# Shaping a minibinder for HIPP26

The target was heavy metal-associated isoprenylated plant protein 26 (HIPP26), from the flowering plant group Pentapetalae. The site lay mostly across its beta strands, with a few helical residues alongside.

Target sequence: MSGKYCCMVMRLNIDCNGCCRKVRRILLNMKEIETHGIDKQHYRVSVCGRFRPSDVAIKMRKKMNRRVEILEILEFDSTNEQIEDRLVLVA

The starting design, a 90-residue helical minibinder: SQRVARRFLFKVLGLIREFERVVREGRGLERRLRRIGRKLTREKRRAKRRTDDESIKKMQRIIRVLFMDTISNYDVDMALRIRALAYRFL

In silico complex, binder last:
């Protein structure tokens, strides 16, 4: 389908089990997130799916009412690469 | 390259699901986690030959969080055992 598959790591203050459960509930309610992980010991949340990183980070900030920092972004879109691969082969 | 990074990521996401299943079932932990470790090591080696170190390190940082979530859901003794078995591939 169109759109980029991406993964990112966010840092936000997850200082208790209640906060961790709230983060997990929020992530499970976002259909655009296919996989997630929460490392509360190091205050990190990793998400993968088809979404814009900023959209997810903004939702998390609003729902958790705390600062969210994006630490890593990996985005994938093979549509243009496939076209470029064909052009390279022709050349 | 982006294609190599994408292949690596999707292969590892599959391994994370297998990891979650193995830990949830609790049977054959040593054998099944060692198998996952071998598969992950092979995928890391394959990706390292075809993309740069920074891309690999970034992917590893993302992946580590996903694995650590699964590990943190178990009691201290089980979590320590899982960490020891997974040390070489995380």
């Amino acid at each position: 389908m169109s759109g980029k598959y991406c993964c990112m790591v966010m840092r936000l203050n997850i200082d208790c089990n209640g906060c961790c459960r709230k983060v997990r509930r929020i992530l499970l309610n976002m259909k655009e997130i296919e996989t997630h992980g929460i490392d509360k010991q190091h205050y990190r949340v990793s998400v993968c799916g088809r979404f814009r990183p900023s959209d997810v980070a903004i939702k998390m900030r609003k729902k958790m009412n705390r600062r969210v920092e994006i630490l890593e972004i990996l985005e994938f879109d093979s549509t243009n690469e496939q076209i470029e691969d064909r052009l390279v082969l022709v050349a | 390259s982006q294609r190599v990074a994408r292949r690596f990521l999707f292969k590892v996401l599959g391994l994370i699901r297998e990891f979650e299943r193995v830990v949830r079932e609790g049977r054959g932990l040593e054998r099944r986690l060692r198998r996952i470790g071998r598969k992950l090591t092979r995928e890391k080696r394959r990706a390292k030959r075809r993309t740069d170190d920074e891309s690999i390190k970034k992917m590893q940082r993302i992946i580590r969080v996903l694995f650590m979530d699964t590990i943190s859901n178990y009691d201290v003794d089980m979590a320590l055992r899982i960490r020891a078995l997974a040390y070489r591939f995380l």

Every structure and binding outcome here was computed, and none was measured. Each mutant was built on the working design, the best so far, and all swaps were in the binder.

## Mutant 1: V65W

V65, on binder helix 3, rested against target R44, V45 and S46. With tryptophan there, engagement was predicted to suffer. No reliable binding pose emerged, suggesting too little room for the large ring.

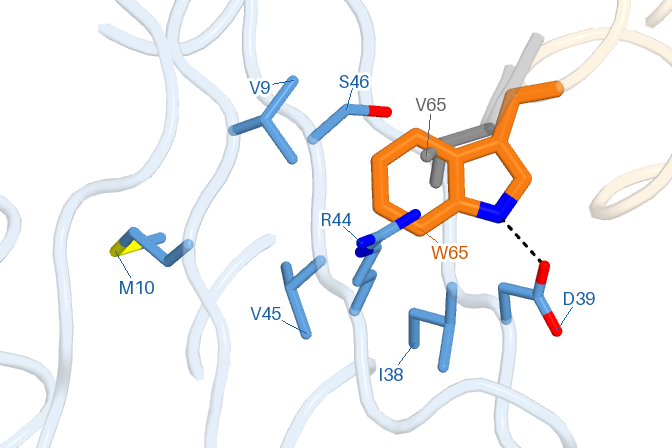
V65W near target R44, V45 and S46, with the old side chain gray, the new one orange and target residues blue. Dashes in these pictures mark polar contacts in a single prediction; the text follows the consensus of the predictions, so the two can differ.

## Mutant 2: R3N + D69Y

R3, on helix 1, formed a salt bridge with target D85. D69, on helix 3, paired with target R24 and hydrogen-bonded to the backbone of target I38. Relative to the working design, the swaps seemed to disfavor the modelled complex. The pose became uncertain, plausibly because both charges were gone.

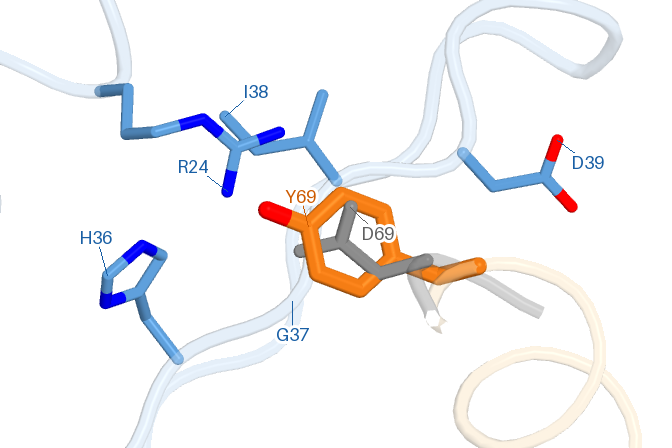
D69Y laid onto the earlier pose, near target R24 and I38.

## Mutant 3: D69V

Next came a lone swap of that aspartate, the partner of target R24 and I38. It hurt predicted binding and left no dependable pose. Neither valine nor tyrosine carries a negative charge, so the carboxylate probably mattered.

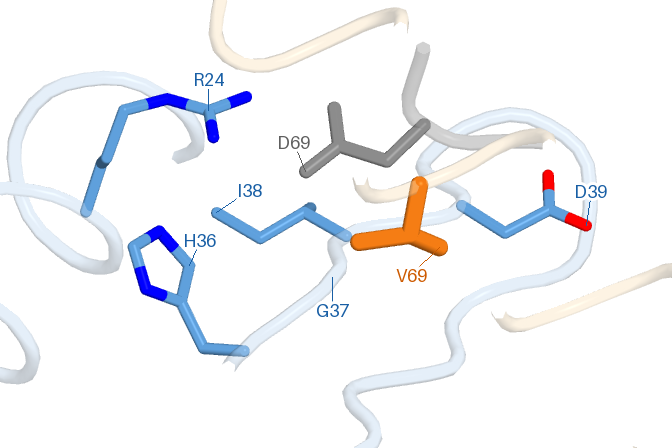
D69V laid onto the earlier pose, near target R24, G37 and I38.

## Mutant 4: S55R + L66M

On helix 3, S55 had no lasting target contact, while L66 lay against target T35, H36 and S46. With these swaps, engagement was expected to improve, and both were kept. R55 grazed target L74, E75 and F76, and M66 retained leucine's partners. Flexible methionine may have fitted the strands better, though neither swap was tested alone.

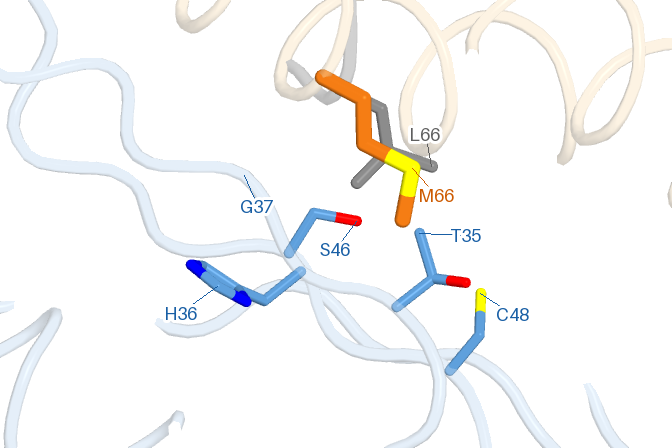
L66M near target T35, H36 and S46.

## Mutant 5: A86V

A86, on helix 4, made no regular contact with the target. Valine appeared to favor the modelled complex and was carried forward. It found no target partner either, so contacts did not explain the gain.

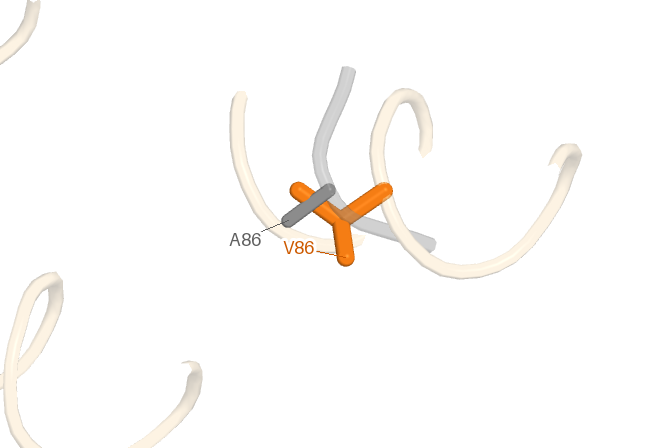
A86V, with no target residue close enough to draw.

## Mutant 6: Q2Y + L9V

On helix 1, Q2 hydrogen-bonded to the backbone of target D77, and L9 nestled among target Y5, C7 and F76. Swapping both hurt predicted binding. Y2 reached target F76, D77 and E81, but V9 lost leucine's contacts, probably because it was too short.

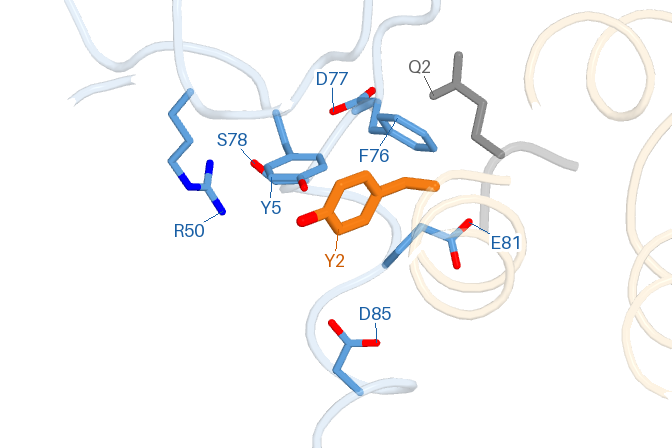
Q2Y near target F76, D77 and E81.

## Mutant 7: I62M + V65S + M66T

These helix 3 residues covered the strands: I62 met target C7, V9 and L74, while V65 and M66 flanked target S46. With all three replaced, engagement was predicted to fall sharply. No trustworthy pose remained. The small polar replacements may have stripped away too much hydrophobic surface.

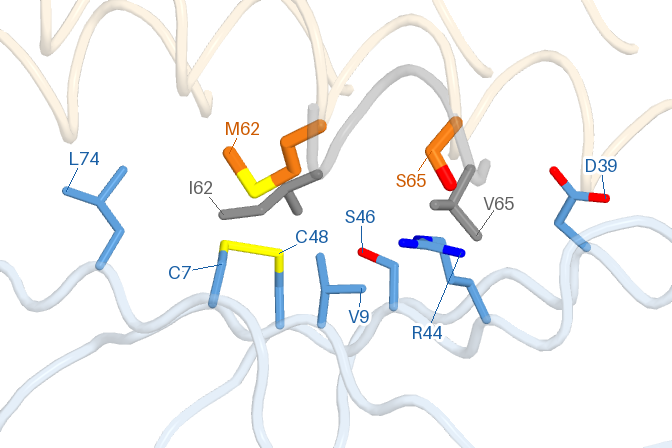
V65S and I62M laid onto the earlier pose, near target C7, V9 and S46.

## Mutant 8: A5F + F10V + L13P

On helix 1, A5 brushed target F76, F10 met target Y5 and L89, and L13 skimmed target Y5 and T35. Against the working design, the trio seemed to disfavor the computed complex. F5 reached target L74 and F76, but V10 and P13 lost contact. Proline may also have distorted the helix.

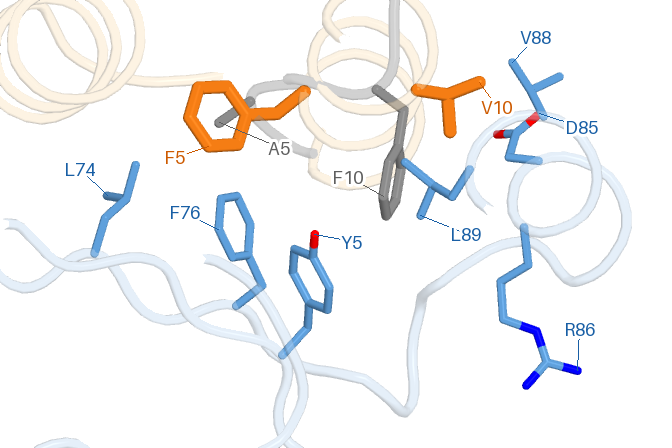
F10V and A5F near target Y5, L74, F76 and L89.

## Mutant 9: K44Y + R46E + M59I

K44 and R46, on helix 2, had no consistent target partners, while M59, on helix 3, leaned on target L74. The swaps greatly helped predicted binding, and all joined the working design. I59 stayed on target L74, binder A5 settled against target F76, and Y44 and E46 remained off the interface. Snugger packing or a steadier fold could have contributed, but contacts hardly explained so large a gain.

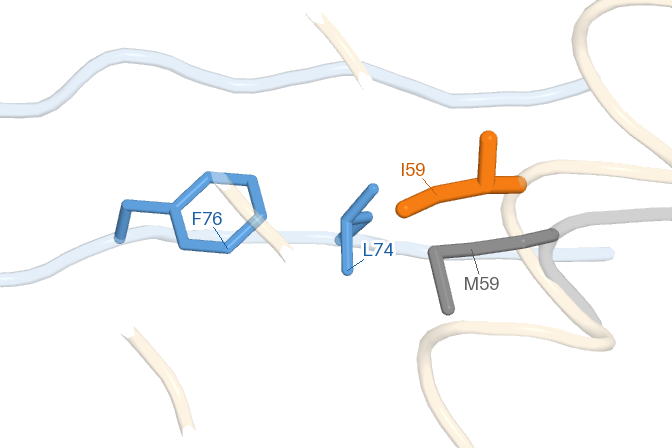
M59I near target L74 and F76.

## Mutant 10: L9E + I59V + I62V

L9 touched target Y5, C7 and F76, while I59 and I62 shared target L74. With these swaps, engagement was expected to be severely impaired. The binder could not be placed reliably. Putting a charge in a nonpolar patch while shortening both isoleucines likely undermined the packing.

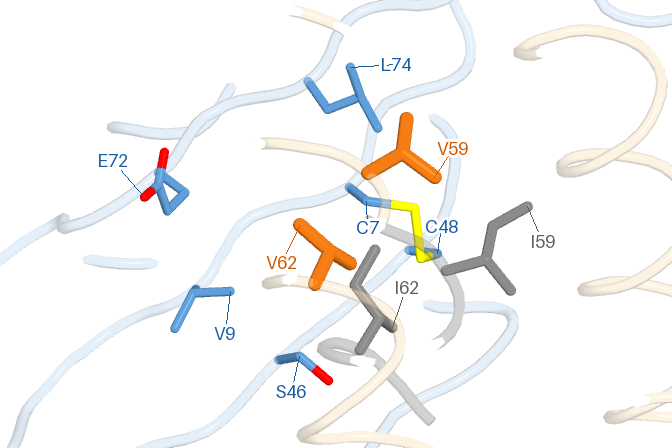
I62V and I59V near target C7, V9 and L74.

## Mutant 11: R6L + V65I + A84R

R6, on helix 1, lay against target F76, V65 spanned target G37–D39 and R44–S46, and A84, on helix 4, was off the interface. The swaps seemed to leave predicted complex formation about the same and were not kept. L6 held target F76, I65 added target V9 but dropped D39 and V45, and R84 found no partner. Isoleucine's resemblance to valine probably made it tolerable.

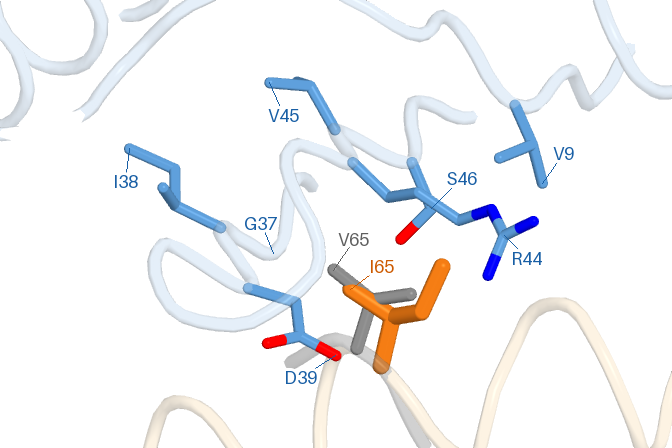
V65I near target V9, I38, R44 and S46.

## Mutant 12: V12I + E20R + I82L

Next were V12 and E20 on helix 1 and I82 on helix 4, none in sustained contact with the target. The swaps helped predicted binding and were carried forward. Of these, only R20 reached the target, hydrogen-bonding to its H36 backbone. Binder L13, K58 and M66 also gained contact with target C48, L74 and V47, respectively. Arginine's long reach and hydrogen-bond donors offered one explanation, though the other swaps may have contributed.

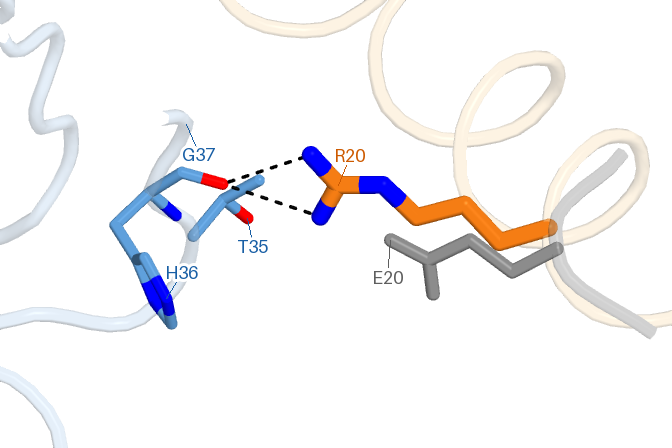
E20R near target T35, H36 and G37.

## Mutant 13: R3V + L9Y + I59V

R3 paired with target D85, L9 sat among target Y5, C7 and F76, and I59 met target L74. With this trio, engagement was predicted to weaken greatly. Y9 kept leucine's partners and hydrogen-bonded to target Y5, but the salt bridge vanished, V59 only grazed target L74, and binder L13 lost target Y5 and C48. Those losses apparently outweighed the new bond.

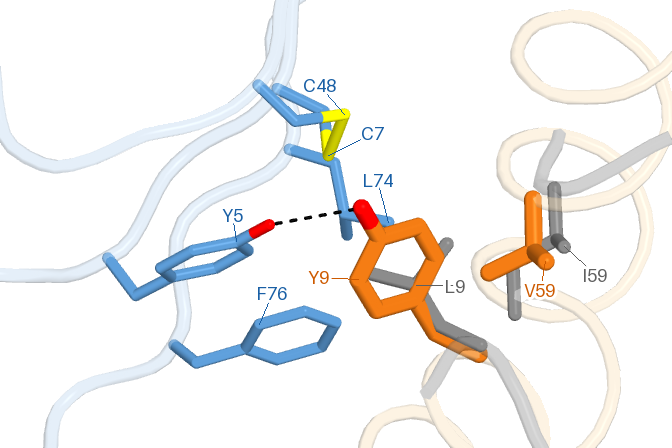
L9Y and I59V near target Y5, C7, L74 and F76.

## Mutant 14: A5F + T70I

A5 rested on target F76, while T70, on helix 3, had no stable target contact. Relative to the working design, the pair seemed to strongly disfavor the modelled complex. No credible pose emerged, and the cause was unclear: F5 had found room in mutant 8, and T70I was never tried alone.

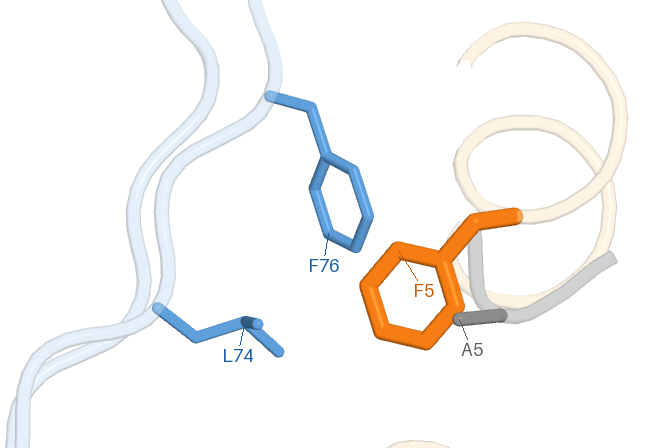
A5F laid onto the earlier pose, near target L74 and F76.

## Mutant 15: Q2V + A5M + V65I

By now Q2 hydrogen-bonded to the backbone of target E75 and, like A5, touched target F76. V65 still lay across the strands. The swaps made little difference to predicted binding and were left behind. V2 and M5 both met target F76, and I65 again reached target V9, suggesting tolerance for these nonpolar replacements.

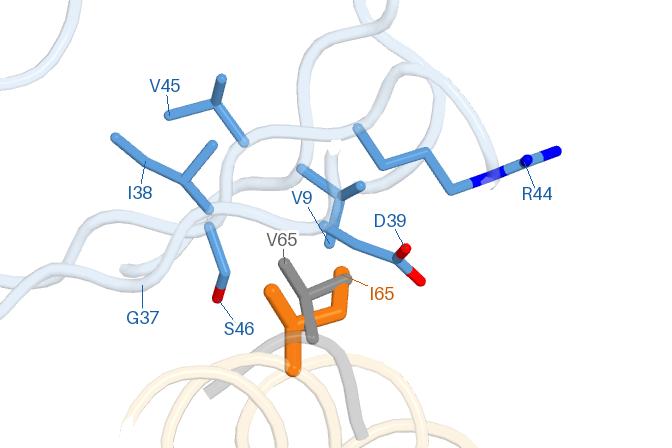
V65I near target V9, D39, R44 and S46.

## Mutant 16: F10L + L13S + V65W

F10 and L13 shared target Y5, L13 also met target T35 and C48, and V65 covered the strands around target I38 and S46. With these swaps, engagement was expected to drop steeply. The pose was unresolved, as with V65W alone, and smaller side chains beside target Y5 may have compounded the damage.

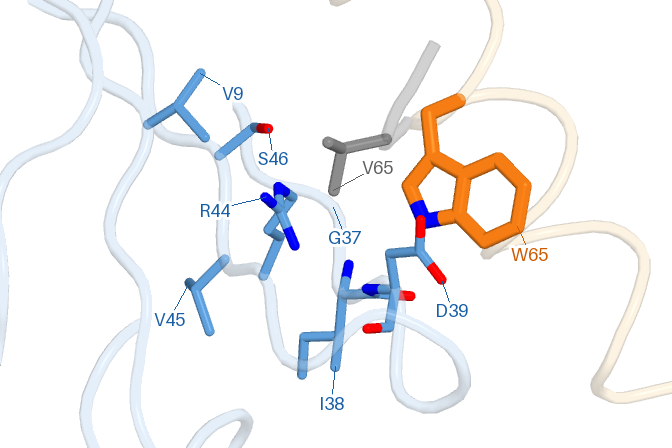
V65W near target I38, R44 and S46.

## Mutant 17: R3E + R20L + R61F

R3 and helix 3's R61 formed salt bridges with target D85 and E72, respectively, and R20 bonded to the backbone of target H36. Replacing them appeared to strongly disfavor the computed complex. The pose shifted: E3 merely brushed target N80, L20 skimmed target T35, and F61 lost contact. The arginines had probably helped hold the binder in register.

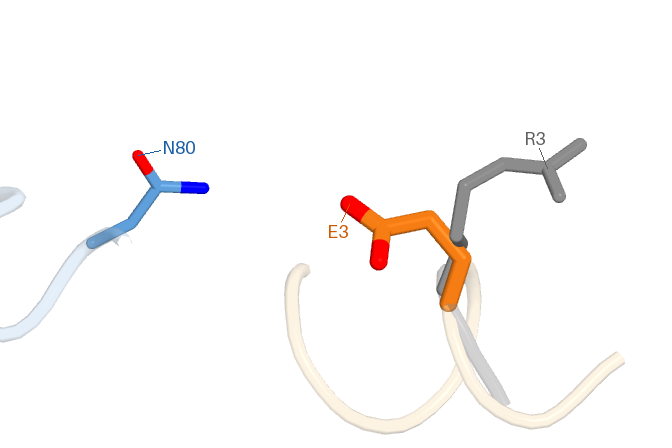
R3E near target N80, with the old binder laid onto the new pose.

## The final design

Mutant 12 was the best overall, with a confidently modelled interface and far better predicted binding than the start. It carried V12I + E20R + K44Y + R46E + S55R + M59I + L66M + I82L + A86V.

Final sequence: SQRVARRFLFKILGLIREFRRVVREGRGLERRLRRIGRKLTREYREAKRRTDDERIKKIQRIIRVMFMDTISNYDVDMALRLRALVYRFL

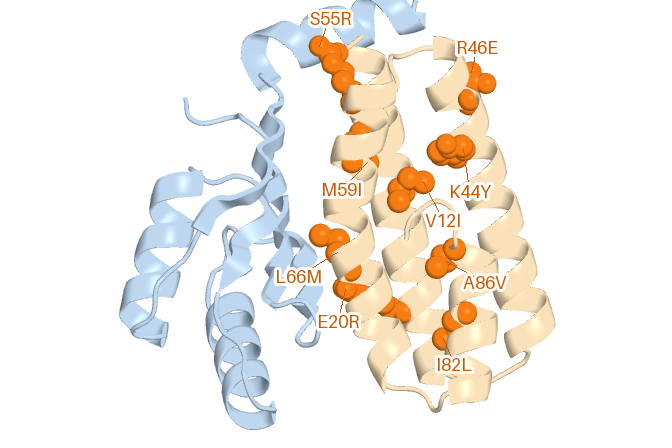
The final complex, with the target pale blue, the binder pale orange and side chains that differ from the start as orange spheres.

## What this target wants

The predictions favored medium-sized hydrophobic side chains across the target's strands. On binder helix 3, that meant I59 and I62 against target L74, valine or isoleucine at 65, and M66 by target T35 and H36. On helix 1, L9, F10 and L13 gathered around target Y5, while positions 2, 5 and 6 accepted some variety beside target F76.

Around that core, they favored complementary polar groups: aspartate at 69 for target R24, and arginines at 3, 20 and 61 for target D85, the H36 backbone and E72.

The clearest things to avoid were tryptophan at 65 and losing the acid at 69. Evidence from combined swaps also argued against shrinking the hydrophobic contacts, making them polar, putting proline in helix 1 or removing those arginines.